# A nanobody against nucleoside 2-deoxyribosyltransferase, mutation by mutation

The surface this nanobody covers is made mostly of two helical stretches, one near each end of the target chain, and the loops beside them. It mixes small and hydrophobic side chains with acidic and polar ones. The target is a nucleoside 2-deoxyribosyltransferase from Actinomycetes.

Target sequence: MVTLTICGSARHRAAIHQTGRLLGDAGFVVLTPPLHRIDELTAGQPAEAKELAWKGATFAHLNRIVKADVVFIVNPDGYLGSSTTLELGYAVALGKLVGAMMPDANELARGVLFDLVLHCKEVDLAVAELTNRLSPMAGKWPRT

Starting nanobody: EVQLVESGGGLVQAGGSLRLSCVASGISVSTHLLAWYRQPPGNERDWVATIFRKALVYADSVKGRFTVSRDNAKNTLYLQMNSLEPEDTATYYCWDNKNRIWGQGTLVTVSS

Co-folded model of the target and the binder:
Amino acid sequence: MVTLTICGSARHRAAIHQTGRLLGDAGFVVLTPPLHRIDELTAGQPAEAKELAWKGATFAHLNRIVKADVVFIVNPDGYLGSSTTLELGYAVALGKLVGAMMPDANELARGVLFDLVLHCKEVDLAVAELTNRLSPMAGKWPRT
Amino acid sequence: EVQLVESGGGLVQAGGSLRLSCVASGISVSTHLLAWYRQPPGNERDWVATIFRKALVYADSVKGRFTVSRDNAKNTLYLQMNSLEPEDTATYYCWDNKNRIWGQGTLVTVSS
């Protein structure tokens, strides 16, 4: 069974969680990031408490990338953001297979790191396409 | 126990139409990612089409000619095949991706 984690800009938070649910329904083990925003959870806290909370959330997601076979980027508009760019670099350094819904809209240096680009703006289509690309018939997918 | 049972195969003339059924038990066709594959004689099994929730995806070779649908009340997946060609001759299988289960297959022969 293939284990995935999902990366993407907070602007796509709802799509990220929908993708996590649909990937689970499609037959993947999914390590989905939490729905709640760190900014909201730390509202009114001193700067040091906010920094500690962000450190904890960041390392938790980096650990989900470590555990995954596949990192899937939810970028229906081609946008990644700085946090997702950091996660992409980490996934590449770890030799993870990187899939994305769309090409990168802004920077070729990021887009060339995607192993699979689905060209799908809708989540259920993207999940169907990804599943087909990773299927047992297509998916004697080697990971070195 | 999860089972998938295909039916509706047979002999049909080129240009004709045929509808295949895949009756599922032990799973819901409304929530699982299901697919049609086909195996031409002496060849490997090829992907034909996938249905998942509202998403329908087709192989280029069948796009515009084949349609996947389902009937949730009958827990059945369908493959409507139109404008059939001799190259469509194959055993057709349905597949449940989550459980990794194949049906037994149903043979479609398209004569020229």
């Amino acid at each position: 069974m293939v284990t995935l984690t999902i990366c993407g800009s907070a602007r796509h938070r709802a799509a990220i969680h929908q993708t996590g649910r649909l990937l689970g329904d499609a037959g993947f083990v999914v390590l989905t990031p939490p729905l709640h925003r760190i900014d909201e959870l730390t509202a009114g806290q001193p700067a040091e408490a906010k920094e500690l909370a962000w450190k904890g959330a960041t390392f938790a997601h980096l650990n989900r990338i470590v555990k995954a076979d596949v990192v899937f980027i939810v970028n229906p508009d081609g946008y990644l953001g700085s946090s997702t760019t950091l996660e992409l670099g980490y996934a590449v350094a770890l030799g993870k297979l990187v899939g994305a819904m769309m090409p990168d809209a802004n920077e070729l240096a990021r887009g060339v790191l995607f192993d699979l680009v689905l060209h799908c703006k809708e989540v259920d289509l993207a999940v169907a396409e990804l599943t087909n690309r990773l299927s047992p018939m297509a998916g004697k997918w080697p990971r070195t | 126990e999860v089972q998938l049972v295909e039916s509706g195969g047979g002999l049909v003339q080129a240009g004709g139409s045929l509808r295949l059924s895949c009756v599922a038990s032990g799973i819901s066709v409304s929530t699982h990612l299901l697919a049609w594959y086909r195996q031409p004689p002496g060849n490997e099994r090829d992907w034909v089409a996938t249905i998942f929730r509202k998403a329908l995806v087709y192989a280029d070779s069948v796009k515009g000619r084949f349609t996947v649908s389902r009937d949730n009340a009958k827990n059945t997946l369908y493959l409507q095949m139109n404008s059939l060609e001799p190259e469509d001759t194959a055993t057709y299988y349905c597949w449940d991706n989550k459980n990794r289960i194949w049906g037994q297959g149903t043979l479609v022969t398209v004569s020229s």

All structures and binding outcomes here are computed, and none has been measured at the bench. Residues are numbered sequentially along each chain, without an antibody numbering scheme. Every mutation is in the nanobody, and each variant is compared with the parent sequence, the best design up to that point.

## Phenylalanine in place of Thr50, proline in place of Leu56

In the CDR2 loop, Thr50 grazes the target's Ala128 and Leu56 grazes its Leu125. What happens when both become ring-shaped residues?

Result: Predicted binding is greatly reduced, and the complex cannot be modelled with confidence. Phenylalanine may crowd the interface or proline may strain the loop, but their effects cannot be separated.

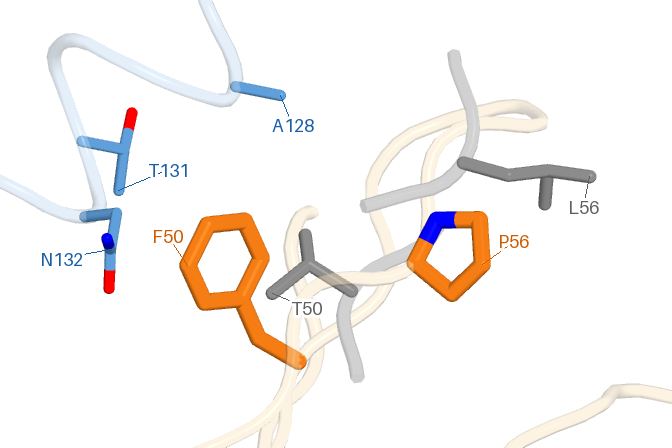
Phenylalanine in place of Thr50 and proline in place of Leu56 near target Ala128, Thr131 and Asn132, with old side chains gray, new ones orange and target residues blue. Each close-up shows one of several predicted models, with close polar atoms joined by dashes; some don't hold up in repeat predictions, and the text doesn't count them.

## Valine in place of Phe52

Phe52, also in CDR2, rests against the target's Leu22, Asp25, Ala26 and Val127. Can a smaller hydrophobic residue do the same job?

Result: The variant is expected to be a much weaker binder, with no reliable pose. The ring bridges both helical stretches, and valine is probably too short for that.

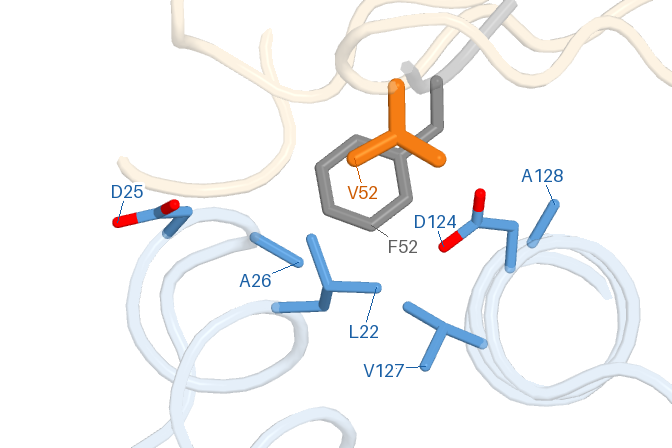
Valine in place of Phe52, with target Leu22, Asp25, Ala26 and Val127 among the residues shown.

## Tyrosine in place of Leu56

Leu56 only skims the target's Leu125. What does a large aromatic side chain do here?

Result: Predicted binding is essentially unchanged, and the parent sequence stays. Tyr56 makes no consistent contact with the target, suggesting that this side chain contributes little.

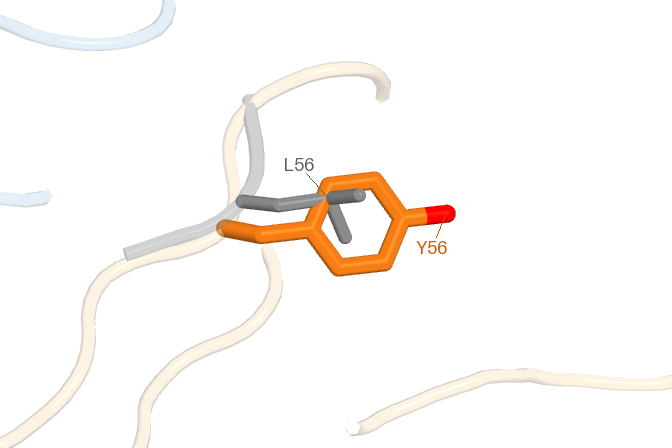
Tyrosine in place of Leu56, with no target residue near enough to draw.

## Methionine in place of Leu33

Leu33, in CDR1, sits against the target's Ala26 and Thr131. How does a longer, more flexible hydrophobic chain compare?

Result: Predicted affinity is far lower, and no dependable pose emerges. Methionine is about as large as leucine, so shape may matter here as well as hydrophobicity.

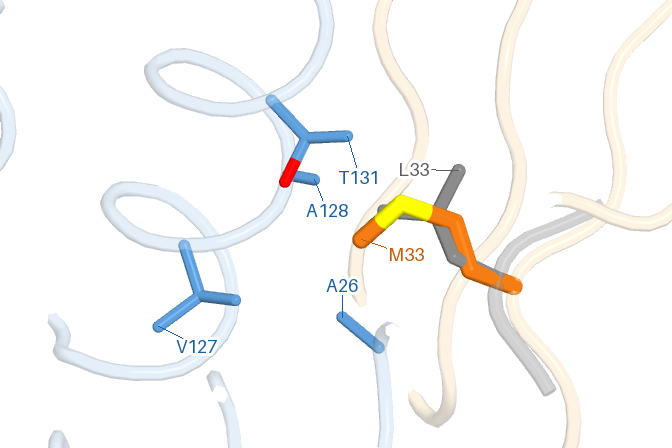
Methionine in place of Leu33, beside target Ala26, Val127, Ala128 and Thr131.

## Threonine in place of Ser28, valine in place of Leu33

Ser28 in CDR1 has no lasting target contact, while Leu33 meets the target's Ala26 and Thr131. What follows when both become beta-branched, forking next to the backbone?

Result: This variant is predicted to bind much worse, and its placement is uncertain. Shortening a contact residue makes Val33 the likelier cause, though neither mutation is tested alone.

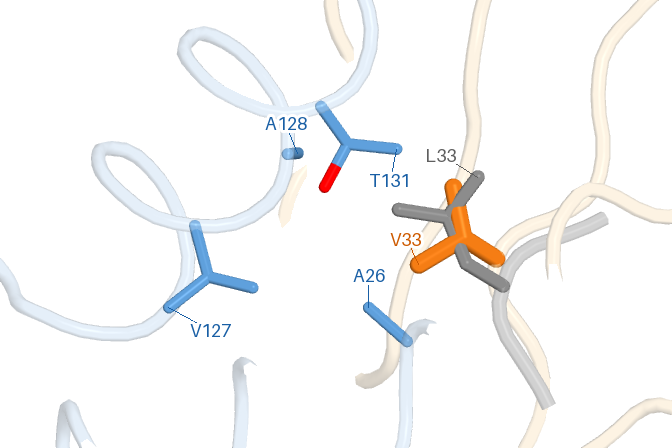
Valine in place of Leu33, beside target Ala26, Val127, Ala128 and Thr131.

## Threonine in place of Phe52

Phe52 covers the target's Leu22, Ala26 and Val127, but also the polar Asp25. Does a small side chain with a hydroxyl suit this spot?

Result: Predicted binding is sharply reduced, with no trustworthy pose. Like valine, threonine probably leaves much of the ring's space empty.

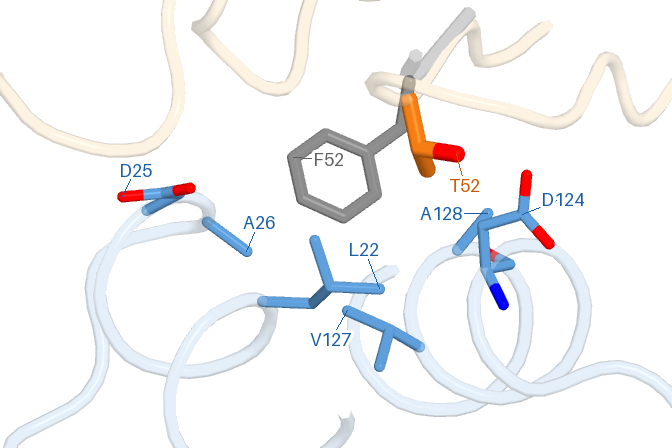
Threonine in place of Phe52, laid onto the parent's pose near target Leu22, Asp25, Ala26 and Val127.

## Serine in place of Leu33

Leu33's target neighbours are the small Ala26 and the hydroxyl-bearing Thr131. How does a small polar residue fare between them?

Result: A much weaker binder is expected, and the model finds no convincing arrangement. Serine likely gives up the close nonpolar fit that leucine supplies.

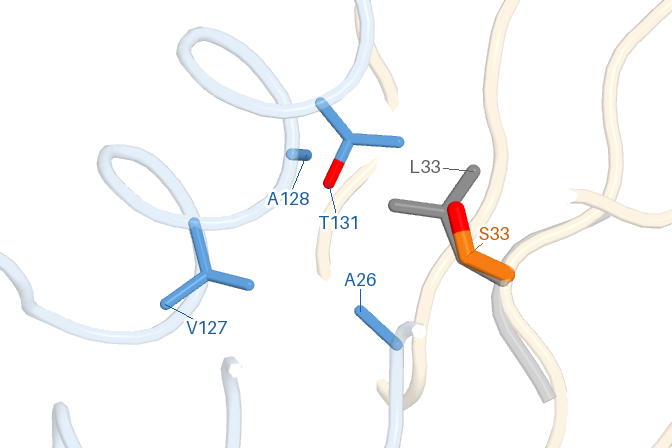
Serine in place of Leu33, beside target Ala26, Val127, Ala128 and Thr131.

## Asparagine in place of Arg53, threonine in place of Val57

In CDR2, Arg53 leans on the target's Leu22 and forms a salt bridge with its Asp25, while Val57 lies against its Glu129. What do neutral polar residues do at both positions?

Result: Predicted binding is greatly improved, and this variant becomes the parent sequence. Asn53 loses the salt bridge and only brushes target Leu22 and Asp124. Thr57 keeps the Glu129 contact and hydrogen-bonds to target Asn132, as the nanobody's Thr50 now does too.

Threonine resembles valine in shape but carries a hydroxyl, so it can add a polar bond while preserving packing. That plausibly explains the gain, although neither mutation can take the credit alone.

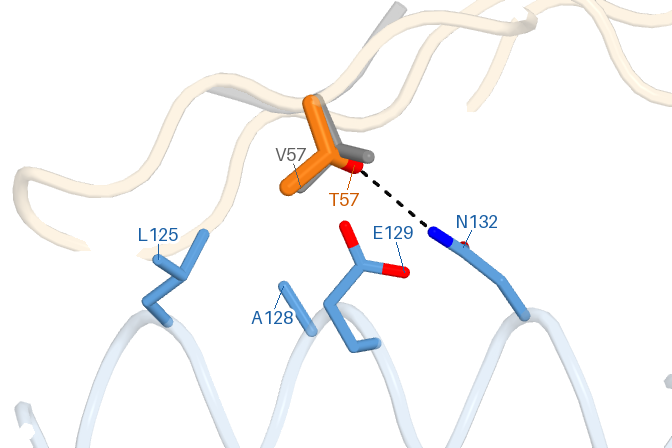
Threonine in place of Val57, with target Leu125, Ala128, Glu129 and Asn132.

## Methionine in place of Leu33, arginine in place of Asn53

Leu33 still contacts the target's Ala26 and Thr131, and Asn53 lightly touches its Leu22 and Asp124. How does methionine behave with the original arginine restored?

Result: Predicted affinity is much lower, without a credible pose. Met33 is the stronger suspect, since it had this effect alone and the starting design accommodates Arg53.

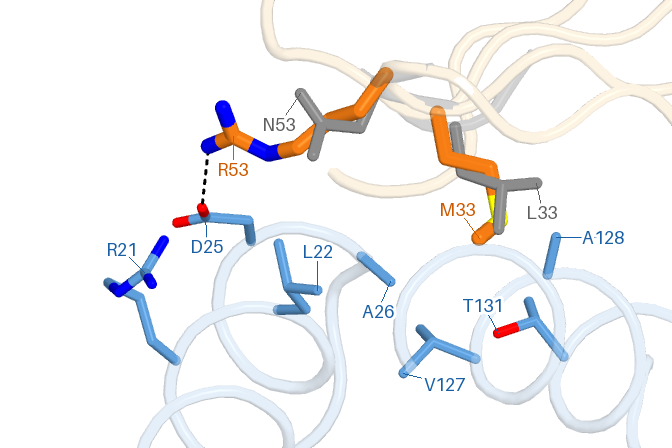
Methionine in place of Leu33 and arginine in place of Asn53, with nearby target residues including Leu22, Asp25, Ala26 and Thr131.

## Isoleucine in place of Leu33, proline in place of Leu56

Leu33 presses on the target's Ala26 and Thr131, whereas Leu56 was marginal in the starting design. What comes of pairing leucine's isomer with a rigid loop residue?

Result: The pair is predicted to bind far worse, and the pose is unresolved. Isoleucine's earlier branch may fit poorly, but proline, present in another large loss, could equally be responsible.

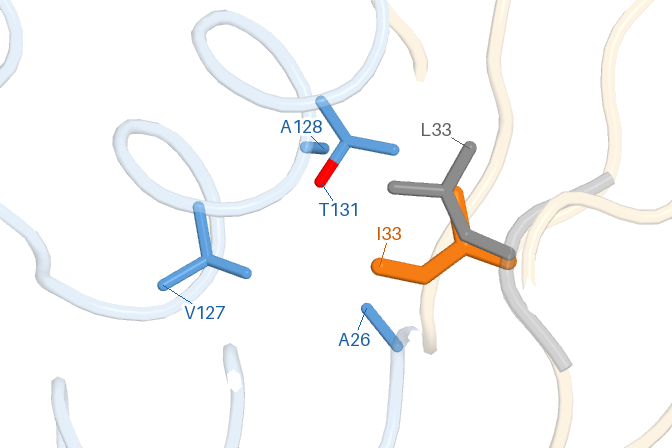
Isoleucine in place of Leu33, beside target Ala26, Val127, Ala128 and Thr131.

## Tyrosine in place of Lys54, phenylalanine in place of Trp95

Lys54 in CDR2 just reaches the target's Asp124, and Trp95 in CDR3 rests on its Pro136. What do these aromatic substitutions change?

Result: Predicted binding is markedly reduced. Tyr54 still only grazes Asp124, and Phe95 has no stable target contact. The framework's Tyr37 gains a hydrogen bond to target Ser135 and its Arg45 meets target Met137, without making up the loss. The smaller ring at 95 or the missing positive charge near Asp124 could be the cause.

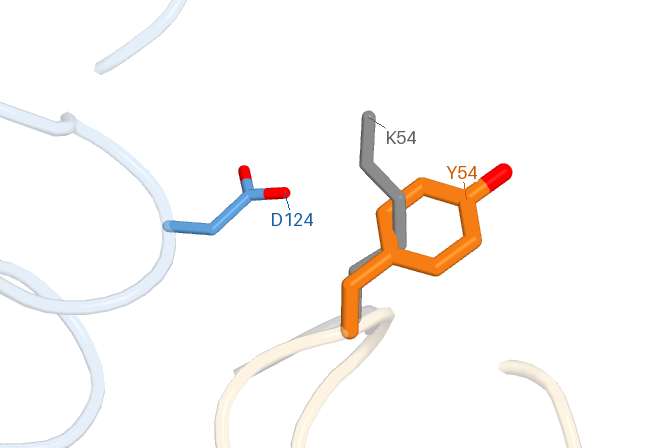
Tyrosine in place of Lys54, next to target Asp124.

## Histidine in place of Phe52, isoleucine in place of Asn97

Phe52 spans the target's patch around Leu22 and Val127. Asn97, in CDR3, hydrogen-bonds to the target backbone at Ala26 and contacts its Thr131. What if the first becomes more polar and the second hydrophobic?

Result: The variant is expected to be a far weaker binder and cannot be placed reliably. Histidine offers less nonpolar surface, and isoleucine's side chain cannot hydrogen-bond, so either might be costly.

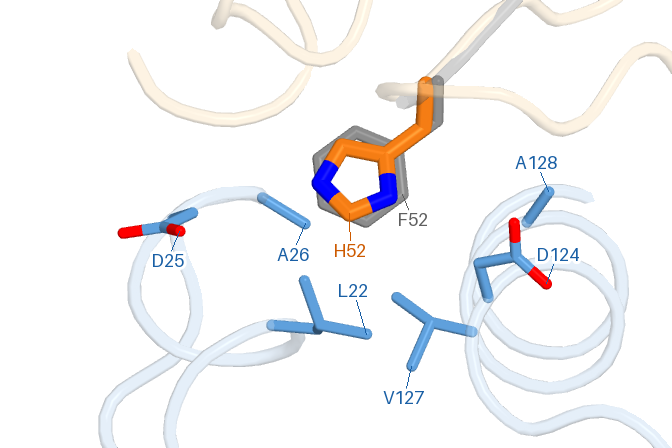
Histidine in place of Phe52, laid onto the parent's pose near target Leu22, Asp25, Ala26 and Val127.

## Threonine in place of Asn97, arginine in place of Lys98

Asn97 bonds to the backbone of the target's Ala26 and touches its Thr131. Lys98 makes a backbone-to-backbone hydrogen bond with that same alanine and lies on target Gly27. Is it enough to keep one polar and the other positive?

Result: Predicted affinity is far lower, with the pose left in doubt. Bonds to a backbone need precise geometry, which threonine's shorter reach or arginine's bulkier tip may upset.

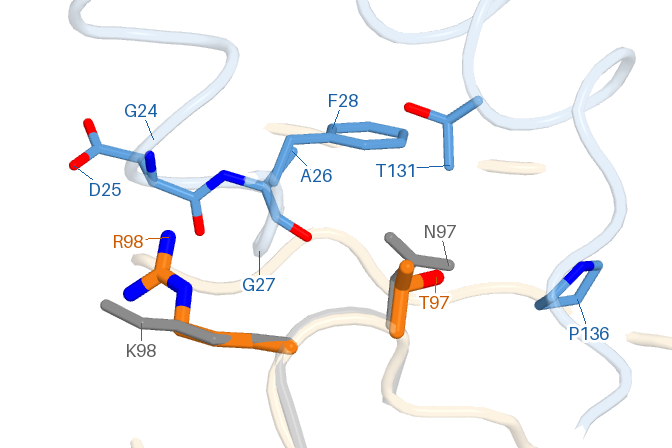
Threonine in place of Asn97 and arginine in place of Lys98, laid onto the parent's pose near target Ala26, Gly27 and Thr131.

## Glutamine in place of Ala55

Ala55, in CDR2, nestles against the target's Asp124 and Leu125. What does a longer side chain that can hydrogen-bond do here?

Result: This variant is predicted to bind much worse. Yet Gln55 keeps that packing, and both it and the nanobody's Asn53 gain hydrogen bonds to target Asp124. The contacts do not explain the loss, a reminder that extra hydrogen bonds need not make a better design.

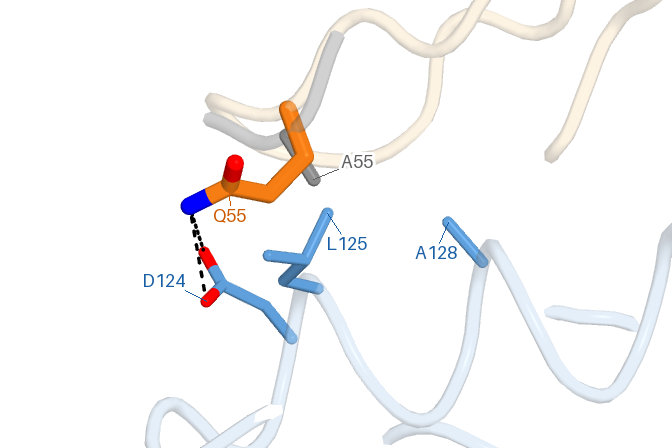
Glutamine in place of Ala55, with target Asp124, Leu125 and Ala128.

## Serine in place of Leu33, with Asn53 and Thr57 present

Leu33 keeps its contacts with the target's Ala26 and Thr131. Does serine behave differently now that CDR2 has changed?

Result: Predicted binding is again greatly reduced, with no settled pose. The revised CDR2 apparently cannot compensate for leucine's lost packing.

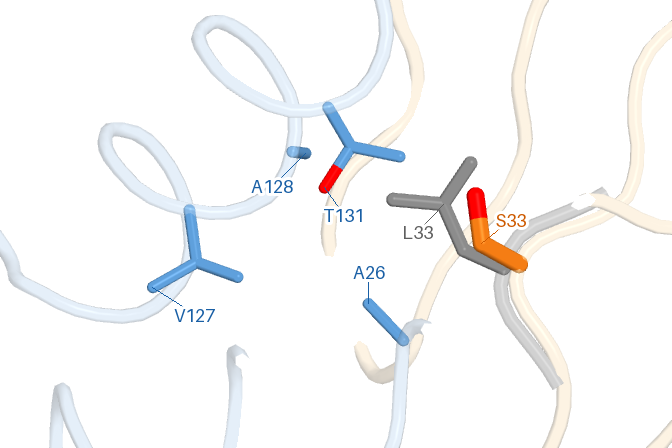
Serine in place of Leu33, shown with target Ala26, Val127, Ala128 and Thr131.

## Tyrosine in place of Asn53

Asn53 makes only glancing contact with the target's Leu22 and Asp124. How does a ring tipped with a hydroxyl compare?

Result: Predicted affinity is higher, and the mutation is kept. Tyr53 lies against target Leu22, Asp25 and Asp124 and hydrogen-bonds to Asp25. The nanobody's Phe52 now also contacts Asp124, Ala55 bonds to that aspartate through a backbone hydrogen bond, and Tyr37 bonds to target Ser135. Tyrosine probably suits this mixed patch by covering surface that asparagine cannot while offering the acid a polar partner.

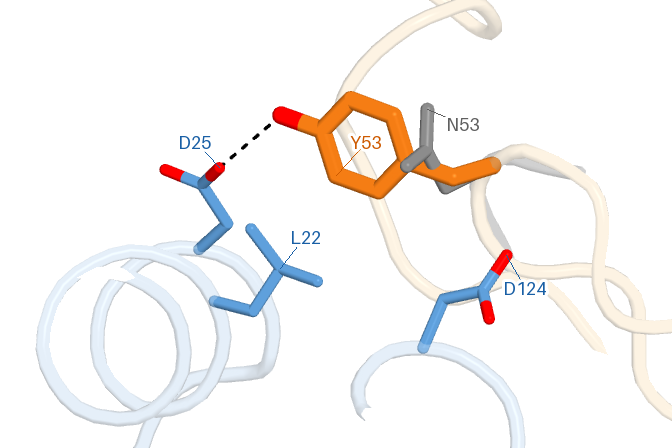
Tyrosine in place of Asn53, with target Leu22, Asp25 and Asp124.

## The final design

The best design carries tyrosine in place of the original Arg53 and threonine in place of Val57. It is predicted to bind far better than the starting nanobody, and its interface is modelled with confidence.

Final nanobody: EVQLVESGGGLVQAGGSLRLSCVASGISVSTHLLAWYRQPPGNERDWVATIFYKALTYADSVKGRFTVSRDNAKNTLYLQMNSLEPEDTATYYCWDNKNRIWGQGTLVTVSS

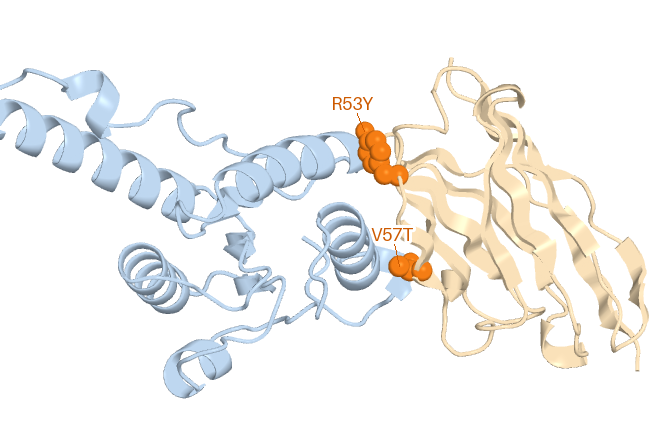
The whole final complex, with the target pale blue, the nanobody pale orange and the side chains that differ from the start as orange spheres.

## What this target wants from a binder

The predictions favor a hydrophobic centre, with the binder's Leu33 against target Ala26 and Thr131, and its Phe52 bridging target Leu22 and Val127. Around that centre they favor tyrosine at 53, facing the target's aspartates, and a small alanine at 55. They also favor the design in which Thr57 and Thr50 hydrogen-bond to target Asn132, though Thr57 is never tested alone.

The binder's Asn97 and Lys98 are best left against target Ala26 and Gly27, and Lys54 and Trp95 are safest unchanged, with all of this evidence coming from paired mutations. The framework completes the modelled interface, with Trp47 on target Asn132 and Tyr37, Arg45 and Trp102 on target Met137.

The predictions argue against smaller side chains at 52, any of the tested replacements at 33, and glutamine at 55. Position 56 accepts tyrosine without benefit, while proline there appears only in variants predicted to bind far worse.